Substitutions in a minibinder against bacterial peptide deformylase

Target, peptide deformylase: MASEIAVEKKKLKNPPLDIRYLGDRALRQPAKRISKVDVEVRQLAREMLQSMYSADGIGLAAPQVAVSKQIIVIDCEPDNAANPPLILINPTIKRTSSDICVAEEGCLSIPGIYLNVTRPQAVEIAYKDEYGHPRSLQATDLLARCIQHEIDHLNGIVFVDRVENKLALTQELAKHGFSMSAVKPVA

Starting binder: NLTKREKRRAIRILNRMLESVYAQIDYLESRFAQGKGTKGDARELERLERIEDVLAEMLFAVYAA

Structure prediction before any mutation:
Amino acid sequence: MASEIAVEKKKLKNPPLDIRYLGDRALRQPAKRISKVDVEVRQLAREMLQSMYSADGIGLAAPQVAVSKQIIVIDCEPDNAANPPLILINPTIKRTSSDICVAEEGCLSIPGIYLNVTRPQAVEIAYKDEYGHPRSLQATDLLARCIQHEIDHLNGIVFVDRVENKLALTQELAKHGFSMSAVKPVA
Amino acid sequence: NLTKREKRRAIRILNRMLESVYAQIDYLESRFAQGKGTKGDARELERLERIEDVLAEMLFAVYAA
């Protein structure tokens, strides 16, 4: 069942939350579990969606708006008003596929940069929905990539930490005003 | 304050140096992957990584100029 949070998929003049950019400590803090899914958590989810749509994003994690909580919003079809967004609270990856794929990723916290990242093609996750109900999801392809990308944020990991092509990474970061000192390679 | 021409020239030079540094790093890492890496190779890799850091910082600064 899709989310009951009603948010128009449009660009707001004044989005409710400010997106933090690479270099900000907020992006490196491990996010805290949400113990109770209440009206304040649902309000945060609405504001995250509004801010995500205003920035033309398909995913956003709370650390990117300087909130150290385990909540993610995802919408892989932002141009489709009929497709409800996905809200993941306290998500846990239960398993990943042995098949992997390489695709370009971008991040609202690192604007203008798109670089290839290798990830499992499919994931199975457990999470709480916006009403606190336990849910399970098996995802593939773009949705699986988005889920893994956003869960990384909850662990203080940004996608540039996973880029294997170091030359391209160095060149693109410099070109867009980001320092390599802000990167913490995972491997 | 660099002119546009000076900026493009500096970026070109720095990119060539970075390409060379990464090629050397790739070679040394392949030696370790093959079980052929030496203590001398490890020291050279550390030196190249320091040079990489400096070159990356310089490239960032040139774009910002």

All structures and outcomes described here were computed, and none was measured at the bench.

Trial 1. F60L and Y63E altered the binder's second helix, where F60 had rested against target A174, G177, F178 and S179, and Y63 against target A174 and K175. Relative to the starting design, the pair was predicted to leave a far poorer binder. The variant could not be placed reliably on the target. Losing both aromatic rings probably removed much of the cover over A174, which a charged glutamate would replace poorly.

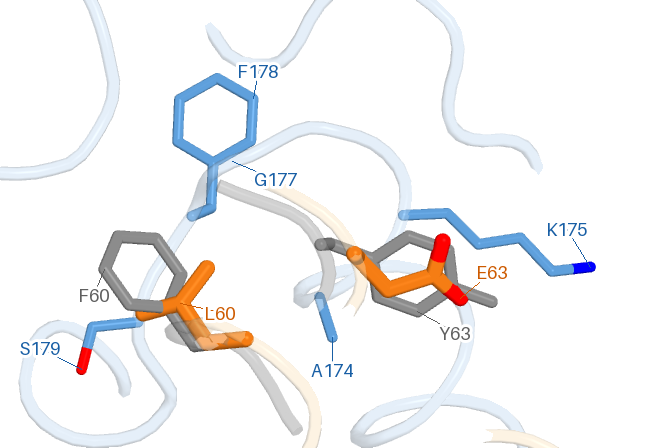
F60L and Y63E near target A174, K175 and G177 to S179, with old side chains in gray, new ones in orange and target residues in blue. Only one of the repeated predictions is pictured each time, with dashes for its possible hydrogen bonds; the text counts only contacts that most of the models share.

Trial 2. L18I changed a first-helix residue that touched target T170, and F60G removed the ring beside target A174. There was reason to expect weaker binding than with the incumbent, still the starting design. No dependable bound arrangement emerged. Glycine offers no side chain for packing, and both new residues favor helices less than the old ones, so either could have contributed.

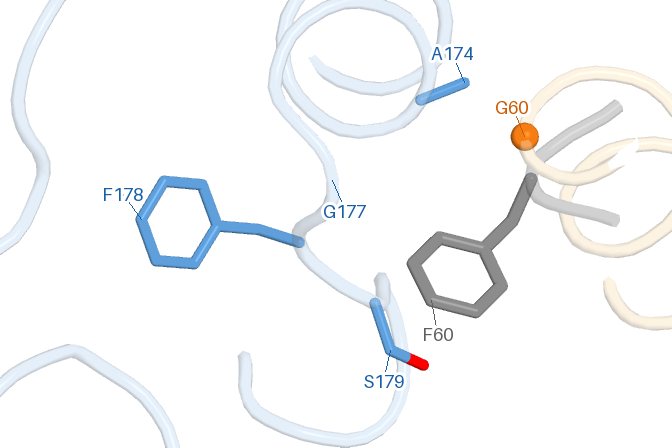
F60G beside target A174, G177, F178 and S179.

Trial 3. A56S and F60Y each added a hydroxyl to the second helix, at an alanine touching target M180 and at the ring lying along target G177 to S179. With these introduced, the prediction showed looser binding. The binder's placement was uncertain. A hydroxyl buried without a hydrogen-bond partner is costly, which may have mattered at either position.

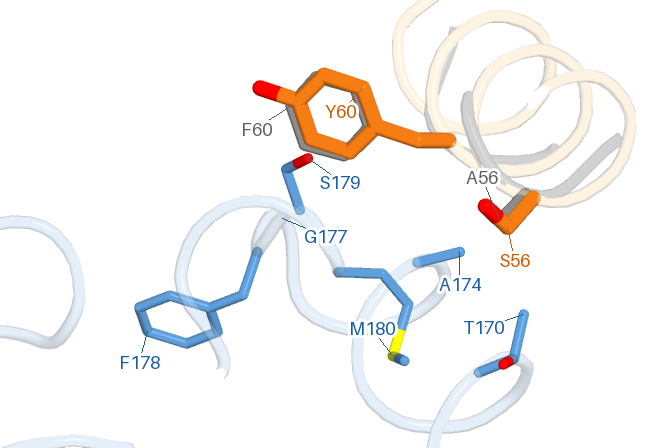
F60Y and A56S with target T170, A174 and G177 to M180.

Trial 4. N15Q lengthened an amide that hydrogen-bonded to target Q171, while F60M and Y63F changed the rings flanking target A174. Against the incumbent, the set was predicted to give a poorer binder. The pose was too doubtful to read contacts from. A longer amide might have overshot Q171, but its effect could not be separated from the others.

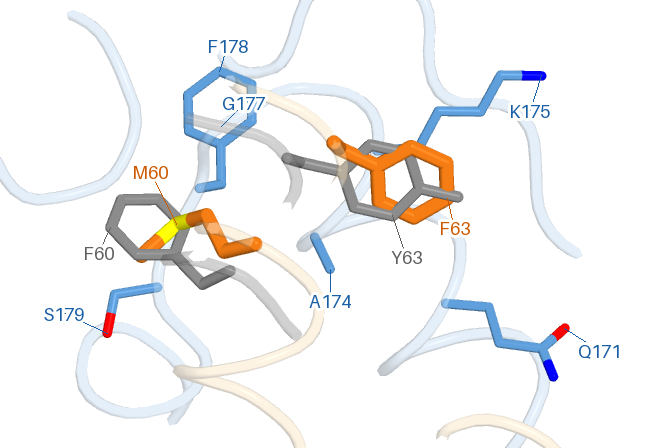
F60M and Y63F with target Q171, A174, K175 and G177 to S179.

Trial 5. N15Q was paired with L59S, replacing the asparagine bonded to target Q171 and a second-helix leucine lying against target Q171 and A174. Binding was expected to be much weaker. The model found no convincing placement. Serine is small and polar, so it probably left the leucine's space unfilled just as the neighboring hydrogen bond was disturbed.

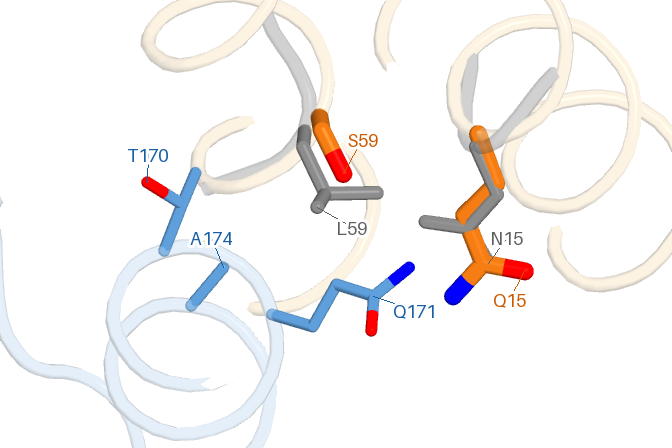
L59S and N15Q near target T170, Q171 and A174, with the variant overlaid on the earlier design's pose.

Trial 6. L18F, Y22R and L59F were made together. The leucines had touched target T170, Q171 and A174, while Y22 had leaned on target K166 and L167 and hydrogen-bonded to T170. The computed result was far looser binding, with no trustworthy pose. The larger rings may have crowded the target helix, and arginine would have brought positive charge near K166.

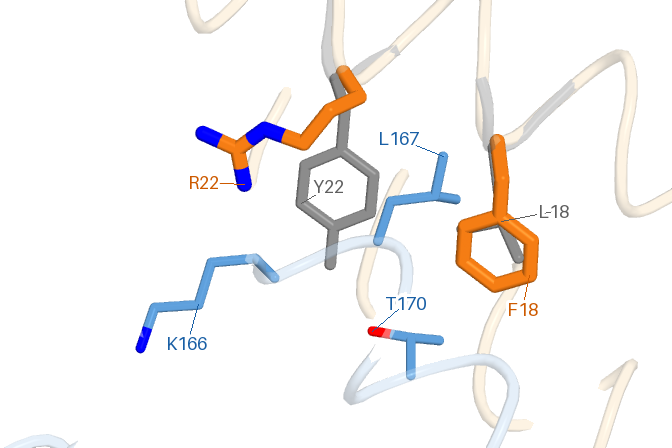
Y22R and L18F near target K166, L167 and T170, with the variant superimposed on the earlier design's pose.

Trial 7. Y22F removed the hydroxyl bonded to target T170, and F60M put a flexible chain in place of the ring against target A174 and G177 to S179. The pair was predicted to yield a better binder and became the incumbent. F22 packed against target K166, L167 and T170. M60 kept target A174, G177 and F178 but lost S179, and binder L59 slipped off target Q171. Nonpolar packing apparently sufficed without the hydrogen bond, although the contacts did not show where the gain arose.

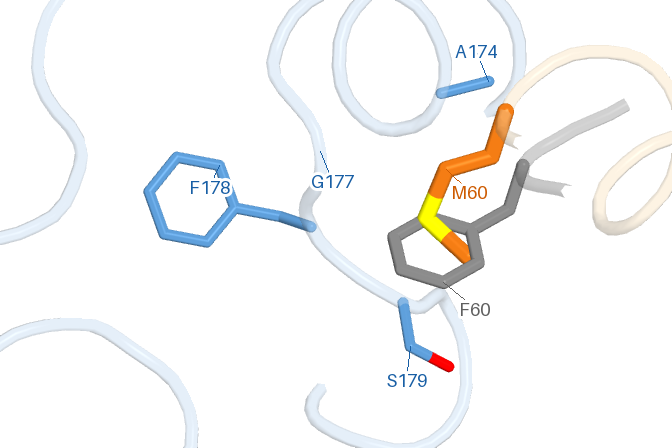
F60M with target A174, G177, F178 and S179.

Trial 8. T3S, in a loop, and Q24E, in the first helix, changed residues with no lasting target contact. M60Q changed the methionine against target A174, G177 and F178. There was reason to expect weaker binding from the three. S3 and E24 made no steady contact either, while Q60 kept A174 and G177, hydrogen-bonded to the G177 backbone and lost F178. The new bond may not have repaid the cost of putting an amide on a largely nonpolar patch.

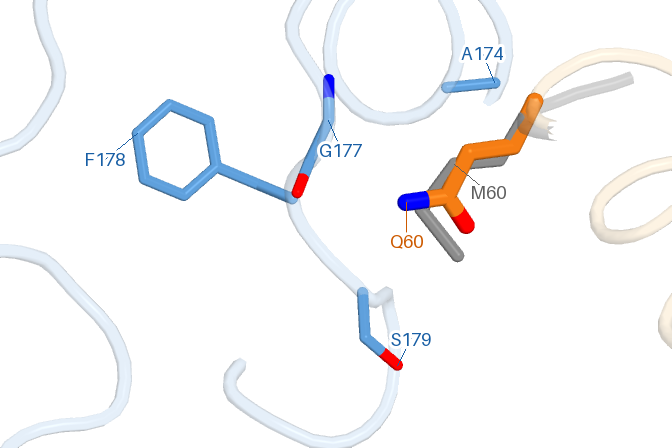
M60Q with target A174, G177, F178 and S179.

Trial 9. A10I changed a first-helix residue outside the interface, E52F replaced a second-helix glutamate that only grazed target T170, and M60F restored the ring beside target A174, G177 and F178. The modelled binding was tighter, and all three were carried forward. I10 stayed clear of the target, but F52 spread over target K166, L167 and T170, and F60 now met target L173, A174, S179 and M180. Binder D53 formed a salt bridge with target K166 and binder L59 regained target Q171, while binder L18 and F22 left target T170. The new ring at 52 plausibly anchored the second helix in a shifted position, though no variant tested it alone.

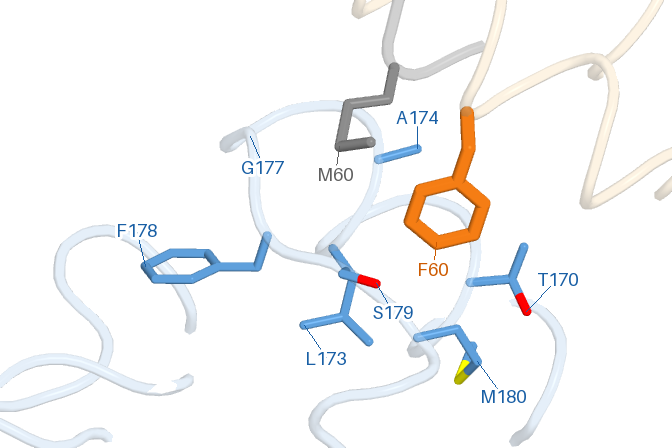
M60F with target T170, L173, A174 and G177 to M180.

Trial 10. A56Q replaced an alanine that now just brushed target T170, and F60Q replaced the ring against target L173, A174, S179 and M180. Compared with the incumbent, this was predicted to be a far poorer binder. No reliable complex was obtained. As in trial 8, glutamine seemed ill suited to the greasy surface at 60, and the longer side chain at 56 may have lacked room.

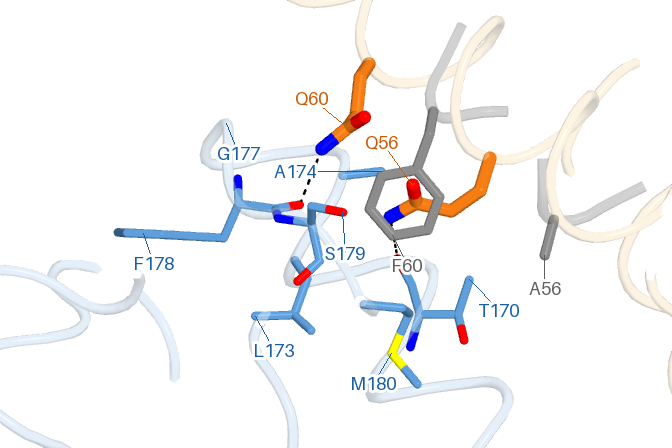
F60Q and A56Q with target T170, L173, A174 and G177 to M180.

Trial 11. F60L and Y63G removed the ring reaching target L173 and M180 and the ring covering target A174 and K175. Much weaker binding was expected. L60 touched target A174 and G177 to S179 but missed L173 and M180. G63 held no steady contact, and binder L59 lost target Q171. As in trial 1, this end of the helix seemed to need more nonpolar bulk than remained.

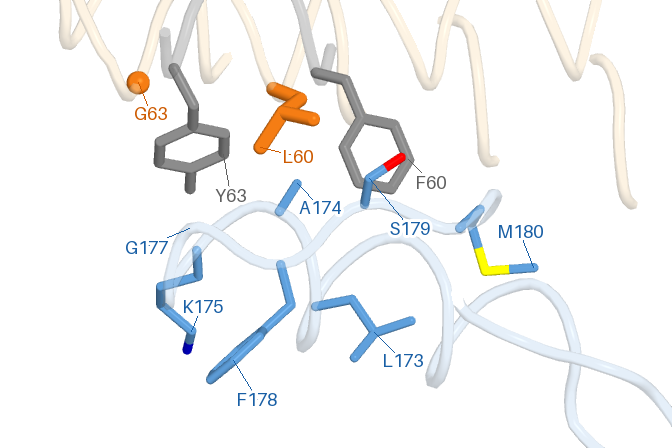
F60L and Y63G with target L173 to K175 and G177 to M180.

Trial 12. N15Q again extended the amide bonded to target Q171, and F22K replaced the ring against target K166 and L167. With both in place, the prediction showed far looser binding. Q15 lost the hydrogen bond and scarcely reached Q171, and K22 retained only L167. Asparagine's length probably suited that bond better, and the new lysine may have been repelled by K166.

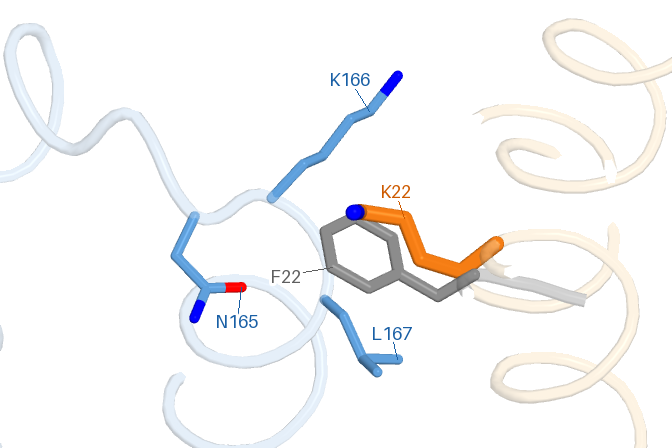
F22K with target N165, K166 and L167.

Trial 13. F22Y returned the hydroxyl to the ring against target K166 and L167, and D26Q neutralized a first-helix residue with no persistent target contact. The pair was predicted to make a better binder and became the incumbent. Y22 touched only L167, without recovering its bond to target T170, and Q26 remained off the interface. These contacts did not explain the gain. Glutamine favors helices more than aspartate does, so steadier folding was one possibility.

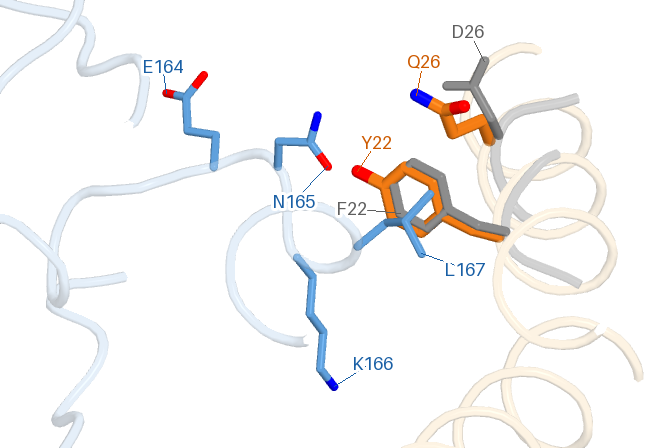
F22Y and D26Q with target E164, N165, K166 and L167.

Trial 14. N15D charged the residue bonded to target Q171, F52Q replaced the ring over target K166, L167 and T170, and Y63F removed a hydroxyl near target A174 and K175. There was reason to expect much weaker binding. D15 kept the hydrogen bond with less packing, and F63 kept its partners, but Q52 disengaged and binder D53 lost its salt bridge. Binder F60 exchanged target L173 and M180 for G177 and F178, and binder L18 returned to target T170. This largely reversed the shift of trial 9, pointing to the loss of F52 as the likeliest cause.

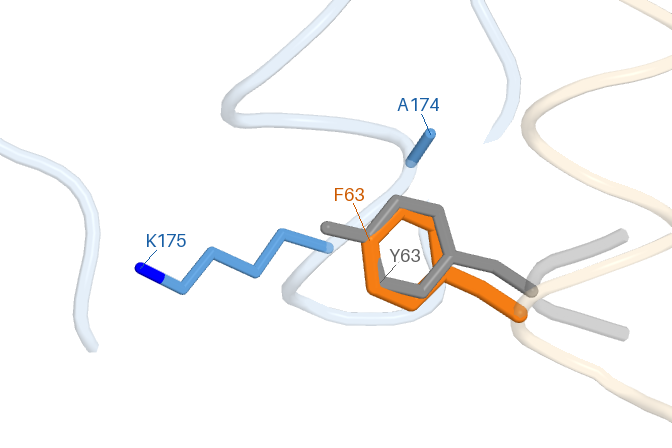
Y63F with target A174 and K175.

Trial 15. L18S and E19Y changed first-helix residues that respectively skimmed and pressed against target L167, and F52E removed the ring over target K166, L167 and T170. The computed binding was far looser, and the binder's position could not be established. Stripping nonpolar side chains from 18 and 52 probably uncovered the L167 region, while the part played by Y19 remained unclear.

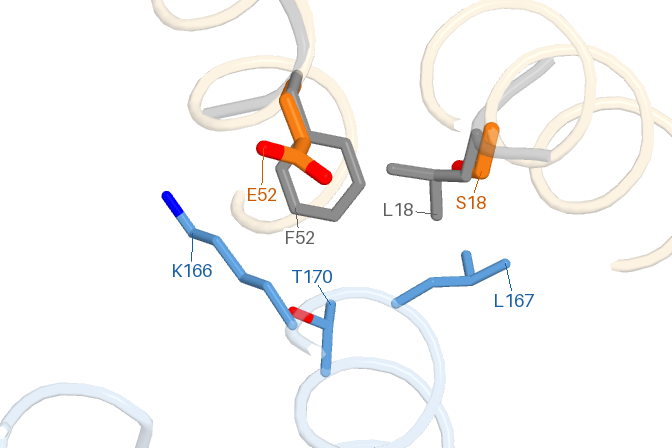
F52E and L18S near target K166, L167 and T170, with the variant laid over the earlier design's pose.

The best design overall came from trial 13. It differed from the start by A10I, D26Q and E52F, positions 22 and 60 having reverted. It was predicted to bind far better than the start, with a confidently modelled interface.

Final binder: NLTKREKRRIIRILNRMLESVYAQIQYLESRFAQGKGTKGDARELERLERIFDVLAEMLFAVYAA

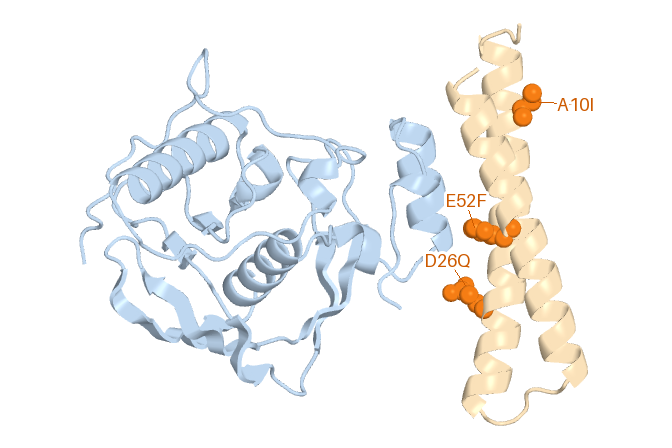
The final complex, with the target in pale blue, the binder in pale orange and side chains that differ from the start as orange spheres.

The predictions favored a binder that covered the target helix from K166 to K175, and the stretch leading to M180, with large nonpolar side chains. Binder F52 lay over target K166, L167 and T170, and binder F60 reached target L173, A174, S179 and M180, with methionine also tolerated at 60 in an earlier design. Binder L59 and Y63 enclosed target A174, while binder E19 and an aromatic ring at 22 covered target L167. The favored polar contacts were a short amide at binder 15 for target Q171 and an acid at binder 53 for target K166.

Among variants that mostly confounded several changes, the predictions disfavored polar or very small residues at binder 52, 59 and 60, and loss of the ring at 63. They also argued against positive charge at 22, glutamine at 15, and serine or glutamine in place of the alanine at 56.